The target is thiamine diphosphokinase from the FCB group.

Target sequence: MTPHIIIGDMDSIEPKYQFKGIKIHDNNTENSDLEKALDWVEINNIKDVIIVGATGLREDMTLANLYILFYYFEKIKIKLITDHYTITCHKGKKSFKSFPGENVSLFTIDVNTIVSTTALKYQLKKSPINPPQKGISNQSLGSAFSVESSGPILVFRGHS

Starting binder sequence: MVRLSRGVDQFVFLRDSDDDDDDELDARILDYYRAARRALRENGEFSGRLPDGVRLIAVRRRRR

Structure prediction before any mutation:
């Protein structure tokens, strides 16, 4: 049985809810608890994670959590799953297994990032995603699509 | 068996699989999260068995 781990500021845990697994106390206020968890993942040489619960409450925390993907994607394979989307971060060329009609949205962090796509309804050809509307509400045309980018890019894949 | 209490709302699942596209495991993870979210919201606590092949880091809400 693999034990579970709790990370964060332990000062606010009620004493009667004693945690039997591994506790990691980290009170550094310069980073978030999600960043602390991902730092632990990297330090322990774990390469593949799924993040859930990172969106849907406060917009500022949601934005910060999505922004974190740009910091970690080269170190850890991260799939961030919400009620509506599966979100991953990539740079360079990446092919995605897909199906016709899959909703696909793309976001860049650097306005100078150049993006090319294949097998999407609205094709990008060495184009920046500026304004952001250029990157959202696309659709896959088939069993796969590809994205090639000159810088980090978020790929949103809709669940319905 | 995992037991969680109020103040936990983000989950980092550690996958042991070599298969990048294990969609069935990912769906089980999402179902597990939805059950935990519901129980934490409604009852202030959750207890449930992790899907096979995963470990969990439960992340507390950011301190204000």
């Amino acid at each position: 049985m693999t034990p579970h781990i709790i990370i964060g500021d332990m000062d606010s845990i009620e004493p009667k809810y004693q945690f039997k697994g591994i506790k990691i106390h980290d009170n550094n206020t310069e980073n978030s608890d999600l960043e602390k968890a991902l730092d632990w993942v990297e330090i322990n040489n774990i390469k593949d994670v799924i993040i859930v619960g990172a969106t849907g409450l406060r917009e500022d925390m949601t934005l910060a959590n999505l922004y974190i993907l740009f910091y970690y994607f080269e170190k850890i394979k991260i799939k961030l799953i919400t009620d509506h989307y599966t979100i991953t971060c990539h740079k360079g060329k990446k092919s995605f297994k897909s199906f016709p009609g899959e909703n696909v949205s793309l976001f860049t962090i650097d306005v100078n990032t150049i993006v090319s796509t294949t097998a999407l309804k609205y094709q990008l050809k060495k184009s920046p995603i500026n304004p952001p509307q250029k990157g959202i509400s696309n659709q896959s045309l088939g069993s796969a699509f590809s994205v090639e980018s000159s810088g980090p890019i978020l790929v949103f894949r809709g669940h319905s | 068996m995992v037991r969680l209490s109020r103040g936990v709302d983000q989950f980092v699942f550690l996958r042991d699989s070599d298969d990048d596209d294990d969609d069935e495991l990912d769906a089980r993870i999402l179902d597990y999260y939805r059950a935990a979210r519901r129980a934490l919201r409604e009852n202030g606590e959750f207890s449930g068995r992790l899907p096979d092949g995963v470990r969990l880091i439960a992340v507390r809400r950011r301190r204000r």

Nothing here was measured in a lab: the structures are computed, and each effect is judged from a prediction of the interface.

## Position 62

What does Arg62→Met do in the binder's final loop? Predicted binding is essentially unchanged. Arginine only grazes the target's Ser32 and Asp33, while methionine settles against Ser32. That small hydrophobic contact with a polar patch apparently adds little, and the starting design remains the current lead.

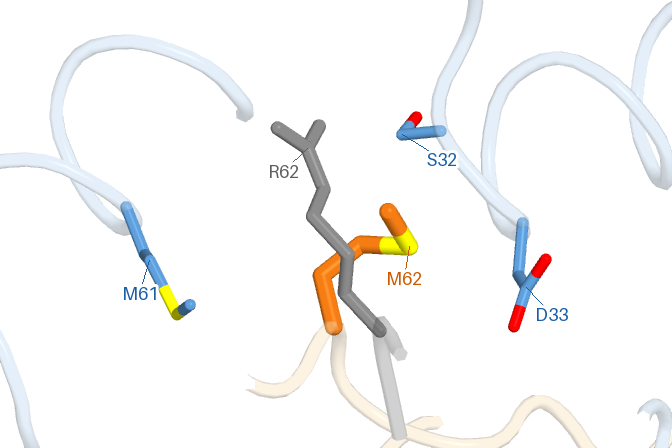
Arg62→Met near the target's Ser32, Asp33 and Met61, with the old side chain gray, the new one orange and target residues blue. Here and below, any dashes link polar atoms that lie close in one sampled model; the description keeps to bonds found in a majority of the models.

## Position 12

How does Val12→Ile fare in the binder's second strand? It ranks about level with the current lead and is not kept. Valine touches the target's Val49, and the longer isoleucine also reaches Leu34 and Ile51. Elsewhere, binder Asp26 loses contact with target Ile50. This hydrophobic patch seems to accept either side chain.

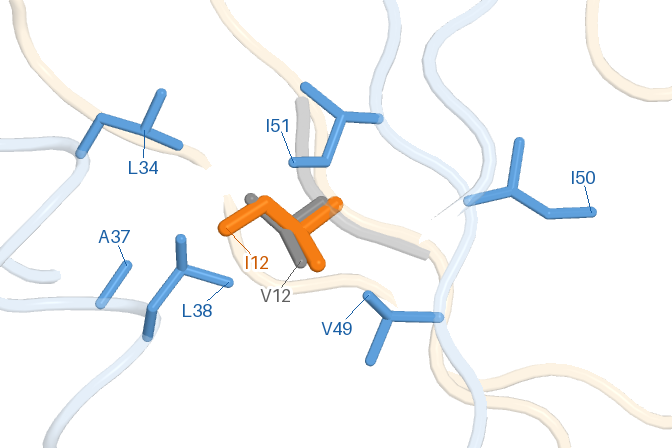
Val12→Ile among the target's Leu34, Val49, Ile50 and Ile51.

## Position 11

What follows from Phe11→His, on the same strand? Predicted affinity falls, so phenylalanine stays. Both residues lie against the target's Val52 and form a backbone hydrogen bond with it, so their contacts alone do not explain the drop. The smaller, more polar histidine ring may be a poorer partner for valine.

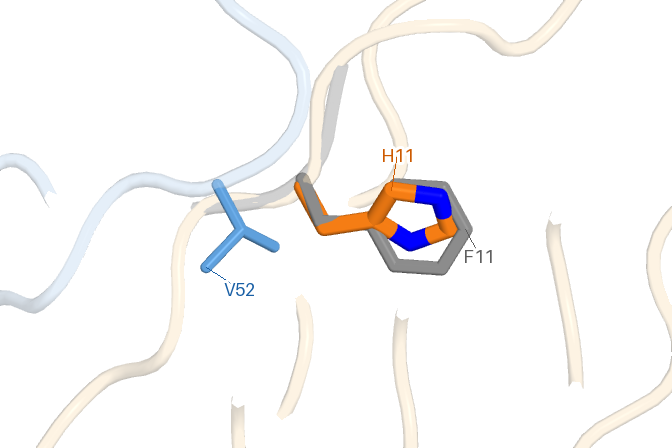
Phe11→His beside the target's Val52.

## Positions 15 and 55

What happens with Arg15→Lys/Arg55→Thr, in the binder's second and fourth strands? The variant ranks about the same and is set aside. Lys15 preserves arginine's salt bridge to the target's Asp48 but is no longer close to the positive Lys77. Thr55 gives up arginine's contact with target Thr2 and only brushes Pro3 and His4. A gain at one site could be masking a loss at the other.

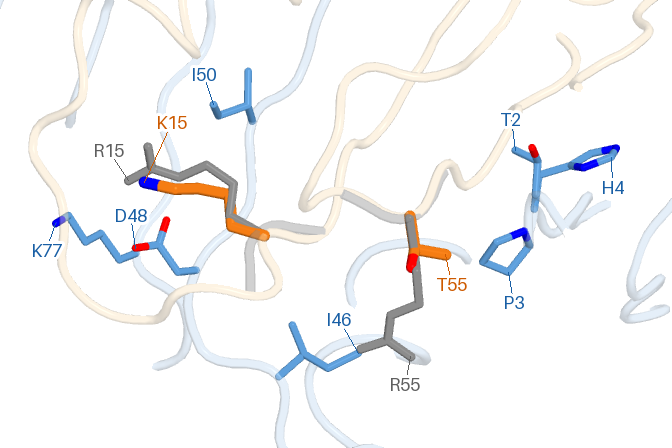
Arg15→Lys/Arg55→Thr with the target's Thr2, Pro3, His4, Asp48, Ile50 and Lys77.

## Position 15

And Arg15→Lys alone? It is predicted to boost binding, and the variant becomes the current lead. Lysine retains the backbone hydrogen bond and salt bridge to the target's Asp48, along with the contact with Ile50. Arginine sat near both Lys77 and Lys79 of the target, whereas lysine is near only Lys79, which probably eases repulsion. The comparison also suggests that Thr55 cancelled this benefit in the previous variant.

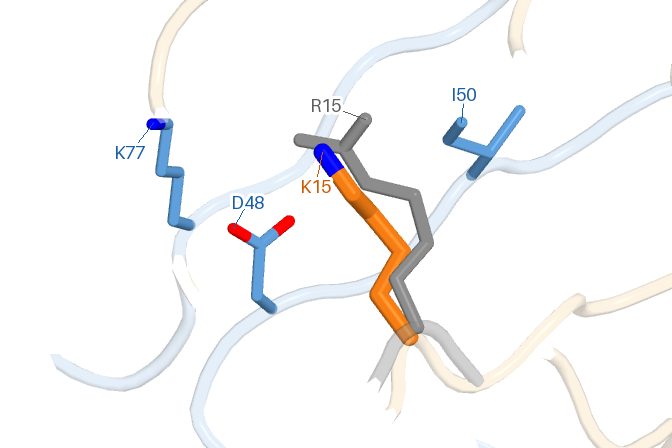
Arg15→Lys near the target's Asp48, Ile50 and Lys77.

## Positions 13 and 55

How does Phe13→Leu/Arg55→Ala, again in the second and fourth strands, compare? It underperforms in silico and is dropped. Leu13 keeps the backbone hydrogen bond to the target's Ile50 but loses phenylalanine's contact with Val52. Ala55 rests against target Thr2 and Pro3, where the current lead's arginine only skims Pro3 and Ile46. Binder Lys15 also loses its backbone bond to target Asp48. This variant alone cannot assign the drop to either replacement.

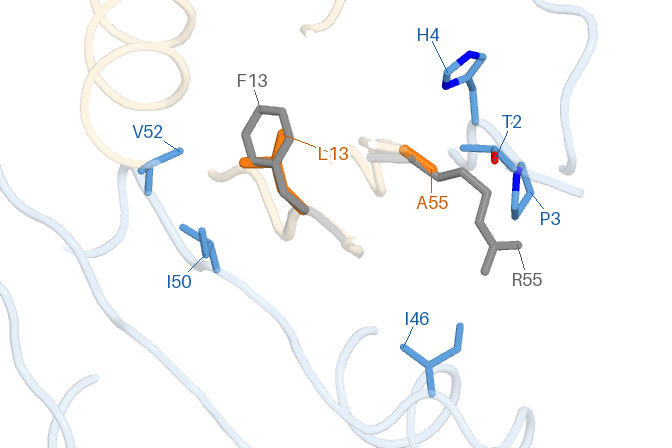
Phe13→Leu/Arg55→Ala with the target's Thr2, Pro3, His4, Ile50 and Val52.

## Position 13

What does Phe13→Leu do by itself? Predicted affinity falls sharply, and the current lead stands. The contact with the target's Val52 disappears again, and binder Lys15 loses its salt bridge to target Asp48. Leucine is hydrophobic but seems too small to cover the surface that the ring does. This replacement is enough to account for the preceding drop, which Ala55 may even have softened.

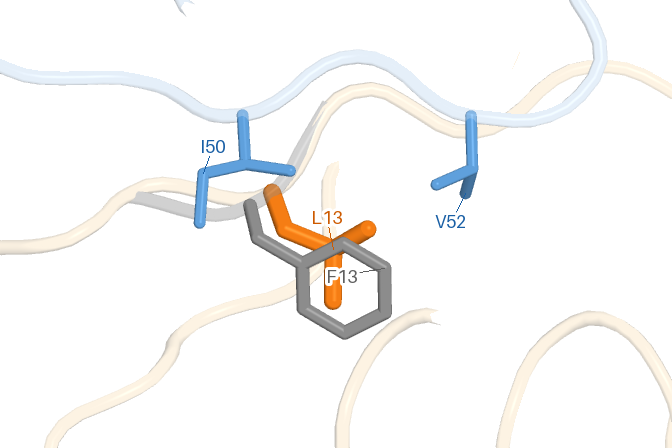
Phe13→Leu beside the target's Ile50 and Val52.

## Position 4

Does Leu4→Ile, in the binder's first strand, make a difference? Predicted binding is about the same, and leucine stays. Neither residue makes a steady contact with the target, so moving the side chain's branch point probably has little to act on.

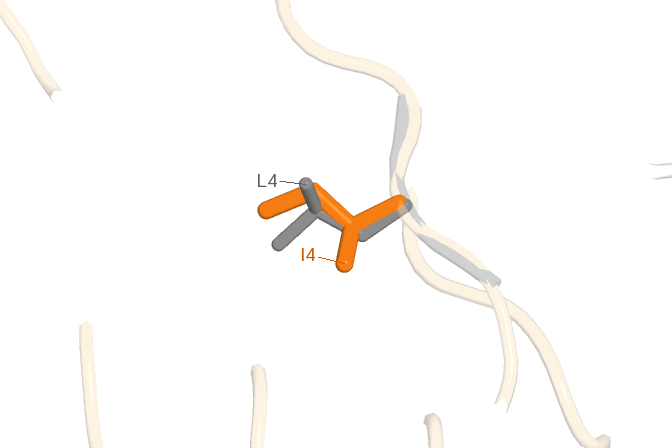
Leu4→Ile, with no target residue close enough to be drawn.

## Position 59

What is the effect of Val59→Ile in the fourth strand? The variant ranks higher and takes over as the current lead. Valine touches the target's Asp33, and isoleucine extends to Leu34 as well. Nearby, binder Ile57 gains contact with target Ala37, and binder Arg60 adds a backbone hydrogen bond to target Asp9. The extra carbon plausibly fills space against the target helix and helps seat the strand.

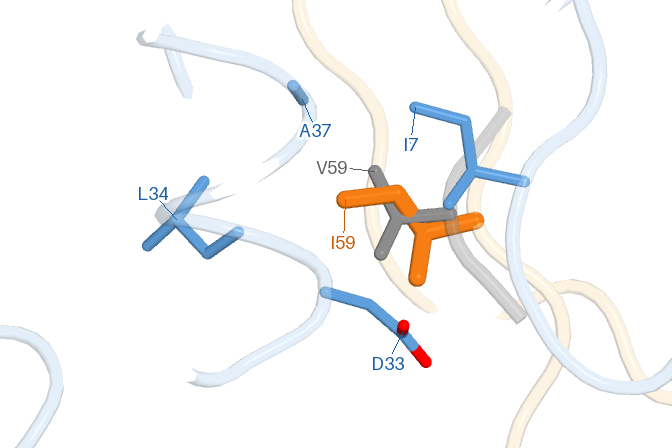
Val59→Ile among the target's Ile7, Asp33, Leu34 and Ala37.

## Positions 14 and 60

How does Leu14→Trp/Arg60→Leu, in the second and fourth strands, turn out? Predicted binding is reduced, so neither replacement is kept. Trp14 adds the target's Thr2 and Trp40 to leucine's contact with Ile46, but neighboring binder Lys15 loses its backbone bond to target Asp48. Leu60 lies along target residues including Ile6, Met10 and Ile13, yet forfeits arginine's hydrogen bonds to Asp9 and Ser12. Lost polar bonds, tryptophan's bulk or both could be responsible.

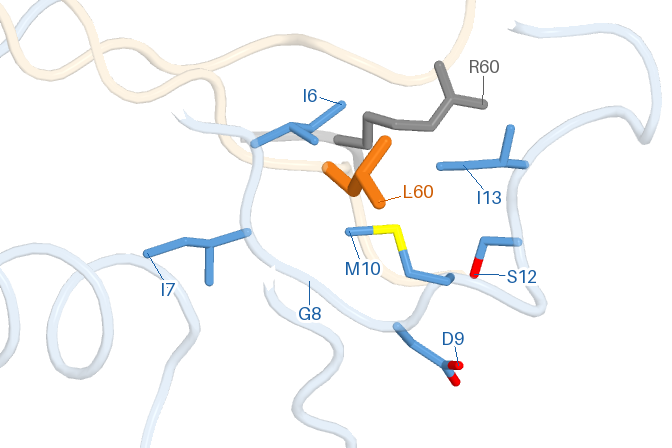
Arg60→Leu with the target's Ile6, Ile7, Asp9, Met10, Ser12 and Ile13.

## Position 33

What about Tyr33→His in the binder's first helix? It is predicted to diminish binding and is discarded. Tyrosine spans the target's Val52 and Gly53, while histidine reaches only Val52. Binder Arg60 also loses a backbone bond to target Asp9. A large ring probably covers the exposed backbone around glycine better than a small, polar one.

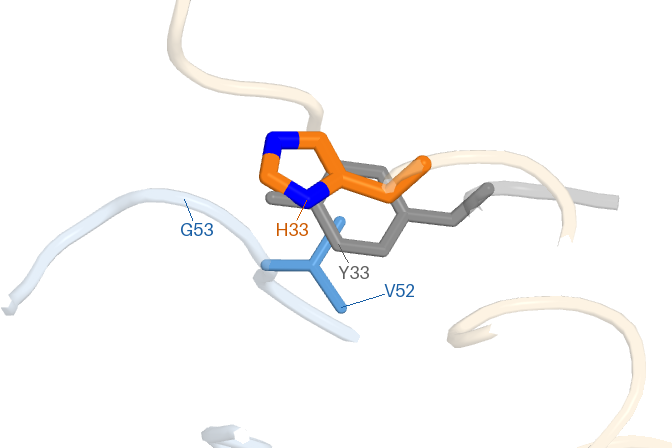
Tyr33→His beside the target's Val52 and Gly53.

## Position 4 again

Does Leu4→Trp change the ranking? The variant stays about level, and the current lead is retained. Leucine here just grazes the target's His4, whereas tryptophan reaches Phe19. Elsewhere, binder Ile57 loses contact with target Ile7, and binder Gln10 loses a hydrogen bond to target Asn65. With isoleucine also neutral, this position appears tolerant of hydrophobic side chains of different sizes.

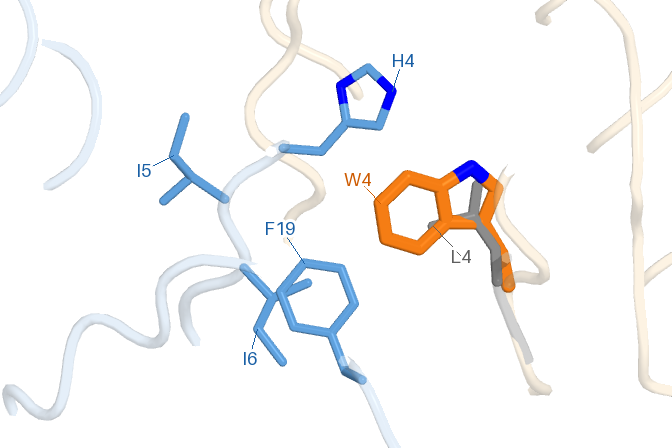
Leu4→Trp near the target's His4, Ile5, Ile6 and Phe19.

## Position 58

How does Ala58→Ile fare in the fourth strand? It ranks far lower, and alanine stays. Isoleucine keeps the backbone hydrogen bonds to the target's Ile5 and Ile7 and adds contact with Phe19. However, binder Arg60 loses a backbone bond to target Asp9, and binder Gln10 its bond to target Asn65. A branched side chain may crowd this closely paired strand, although the contacts do not fully explain so large a drop.

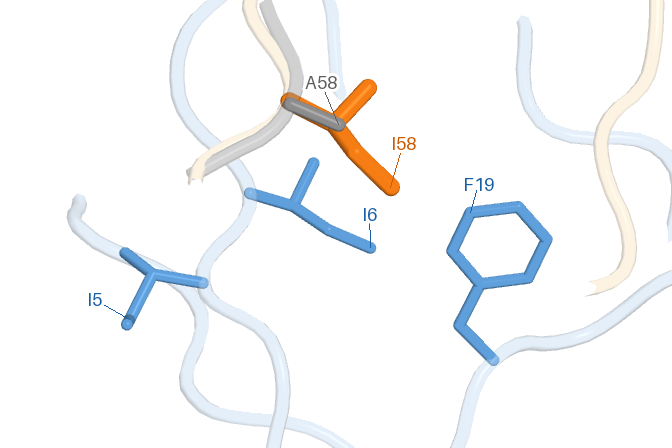
Ala58→Ile next to the target's Ile5, Ile6 and Phe19.

## Position 13 again

What comes of Phe13→Tyr? Predicted binding is greatly reduced, and the variant is dropped. Tyrosine preserves both the backbone bond to the target's Ile50 and the contact with Val52, so the cause is not evident from these contacts. Its hydroxyl may be hard to accommodate in hydrophobic surroundings. Together with the leucine result, this suggests a need for both phenylalanine's size and its nonpolar tip.

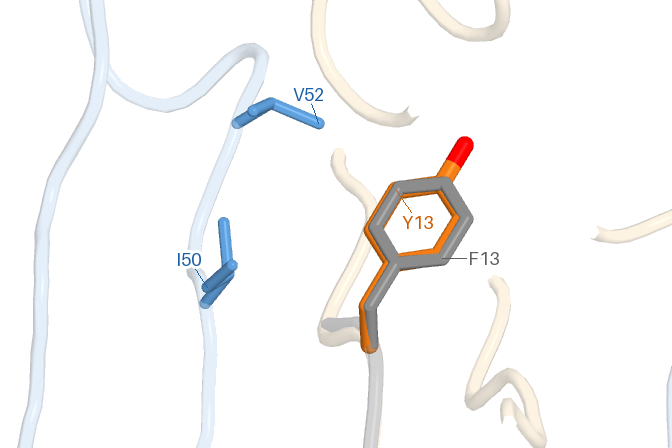
Phe13→Tyr beside the target's Ile50 and Val52.

## Position 11 again

How does Phe11→Tyr compare with the current lead? Predicted affinity holds about steady, and the replacement is not carried forward. The backbone bond and side-chain contact with the target's Val52 both persist. Unlike position 13, this site seems to have room for a hydroxyl. Given the histidine result, the six-membered ring may be what counts.

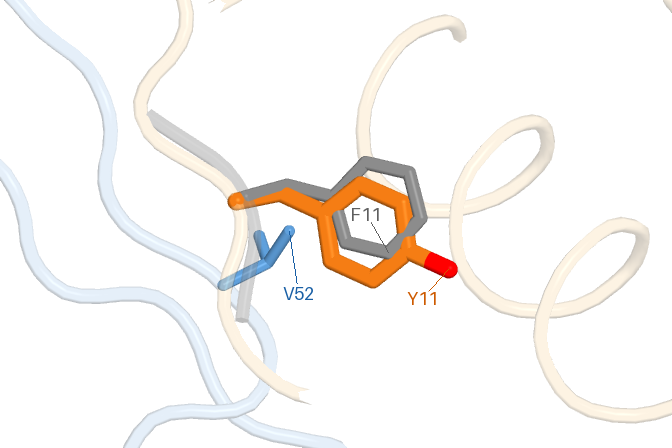
Phe11→Tyr beside the target's Val52.

## Positions 30 and 50

What does Leu30→Ile/Leu50→Pro do, in the binder's first helix and a later loop? It outperforms the current lead in silico and replaces it. Ile30 maintains leucine's contact with the target's Ile81. Pro50 sits against target His4, where leucine only brushed Pro3. Binder Leu4 and Leu14 also gain contacts with target Phe19 and Trp40, respectively. Proline may steady the loop, or isoleucine may fit better, but neither is tested alone.

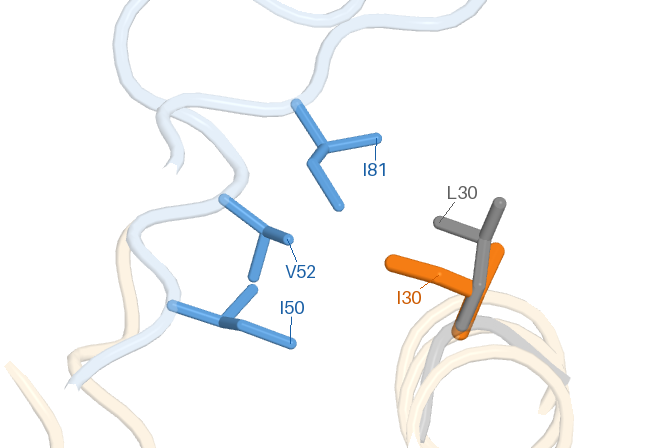
Leu30→Ile near the target's Ile50, Val52 and Ile81.

## Position 59 again

What happens with Ile59→Val in this new background? Predicted affinity falls steeply, so isoleucine is retained. Valine still touches the target's Asp33 but no longer reaches Leu34. Farther away, binder Arg55 and Leu56 lose contact with target His4, and binder Leu4 with target Phe19. This reversal supports the inference that isoleucine's extra reach helps hold the whole strand in place.

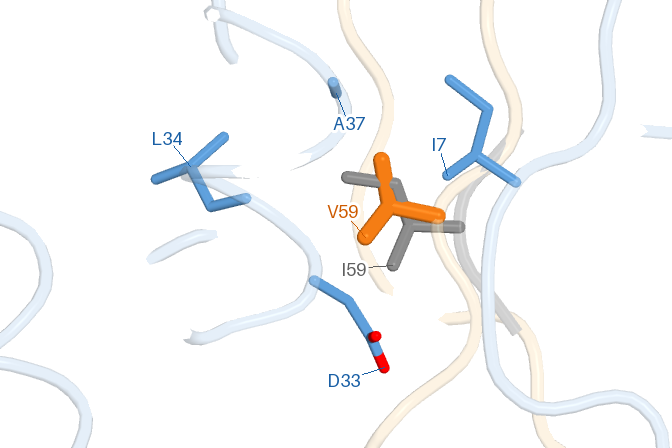
Ile59→Val among the target's Ile7, Asp33, Leu34 and Ala37.

## The final design

The best design overall carries Arg15→Lys/Leu30→Ile/Leu50→Pro/Val59→Ile. It ranks far higher than the starting design, and its interface is predicted with confidence.

Final binder sequence: MVRLSRGVDQFVFLKDSDDDDDDELDARIIDYYRAARRALRENGEFSGRPPDGVRLIAIRRRRR

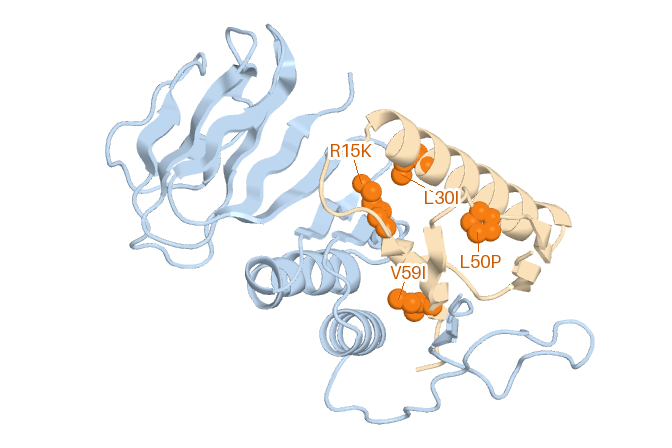
The final complex, with the target pale blue, the binder pale orange and the side chains that differ from the start as orange spheres.

## What the target wants

The predictions favor a binder that pairs backbone to backbone with two stretches of the target. Binder residues 11 to 15 run along target Asp48 to Val52, and binder residues 56 to 60 run along target His4 to Asp9.

Around the target's Val52, they favor large aromatic rings: phenylalanine at binder position 13, phenylalanine or tyrosine at 11, and tyrosine at 33. At 15, lysine is preferred to arginine, probably because it stays near target Asp48 with less repulsion from Lys77. On the fourth strand, they favor a small alanine at 58 and an isoleucine at 59 that reaches target Leu34. Arg60, which bonds to target Asp9 and Ser12, is worth keeping, though it was only replaced alongside another residue. Ile30 and Pro50 are supported as a pair, while positions 4, 12 and 62 tolerate the replacements tried.

The predictions argue against leucine or tyrosine at 13, histidine at 11 or 33, isoleucine at 58 and valine at 59. Added hydrophobic contact is not reliably favored, particularly when hydrogen bonds along the paired strands are lost with it.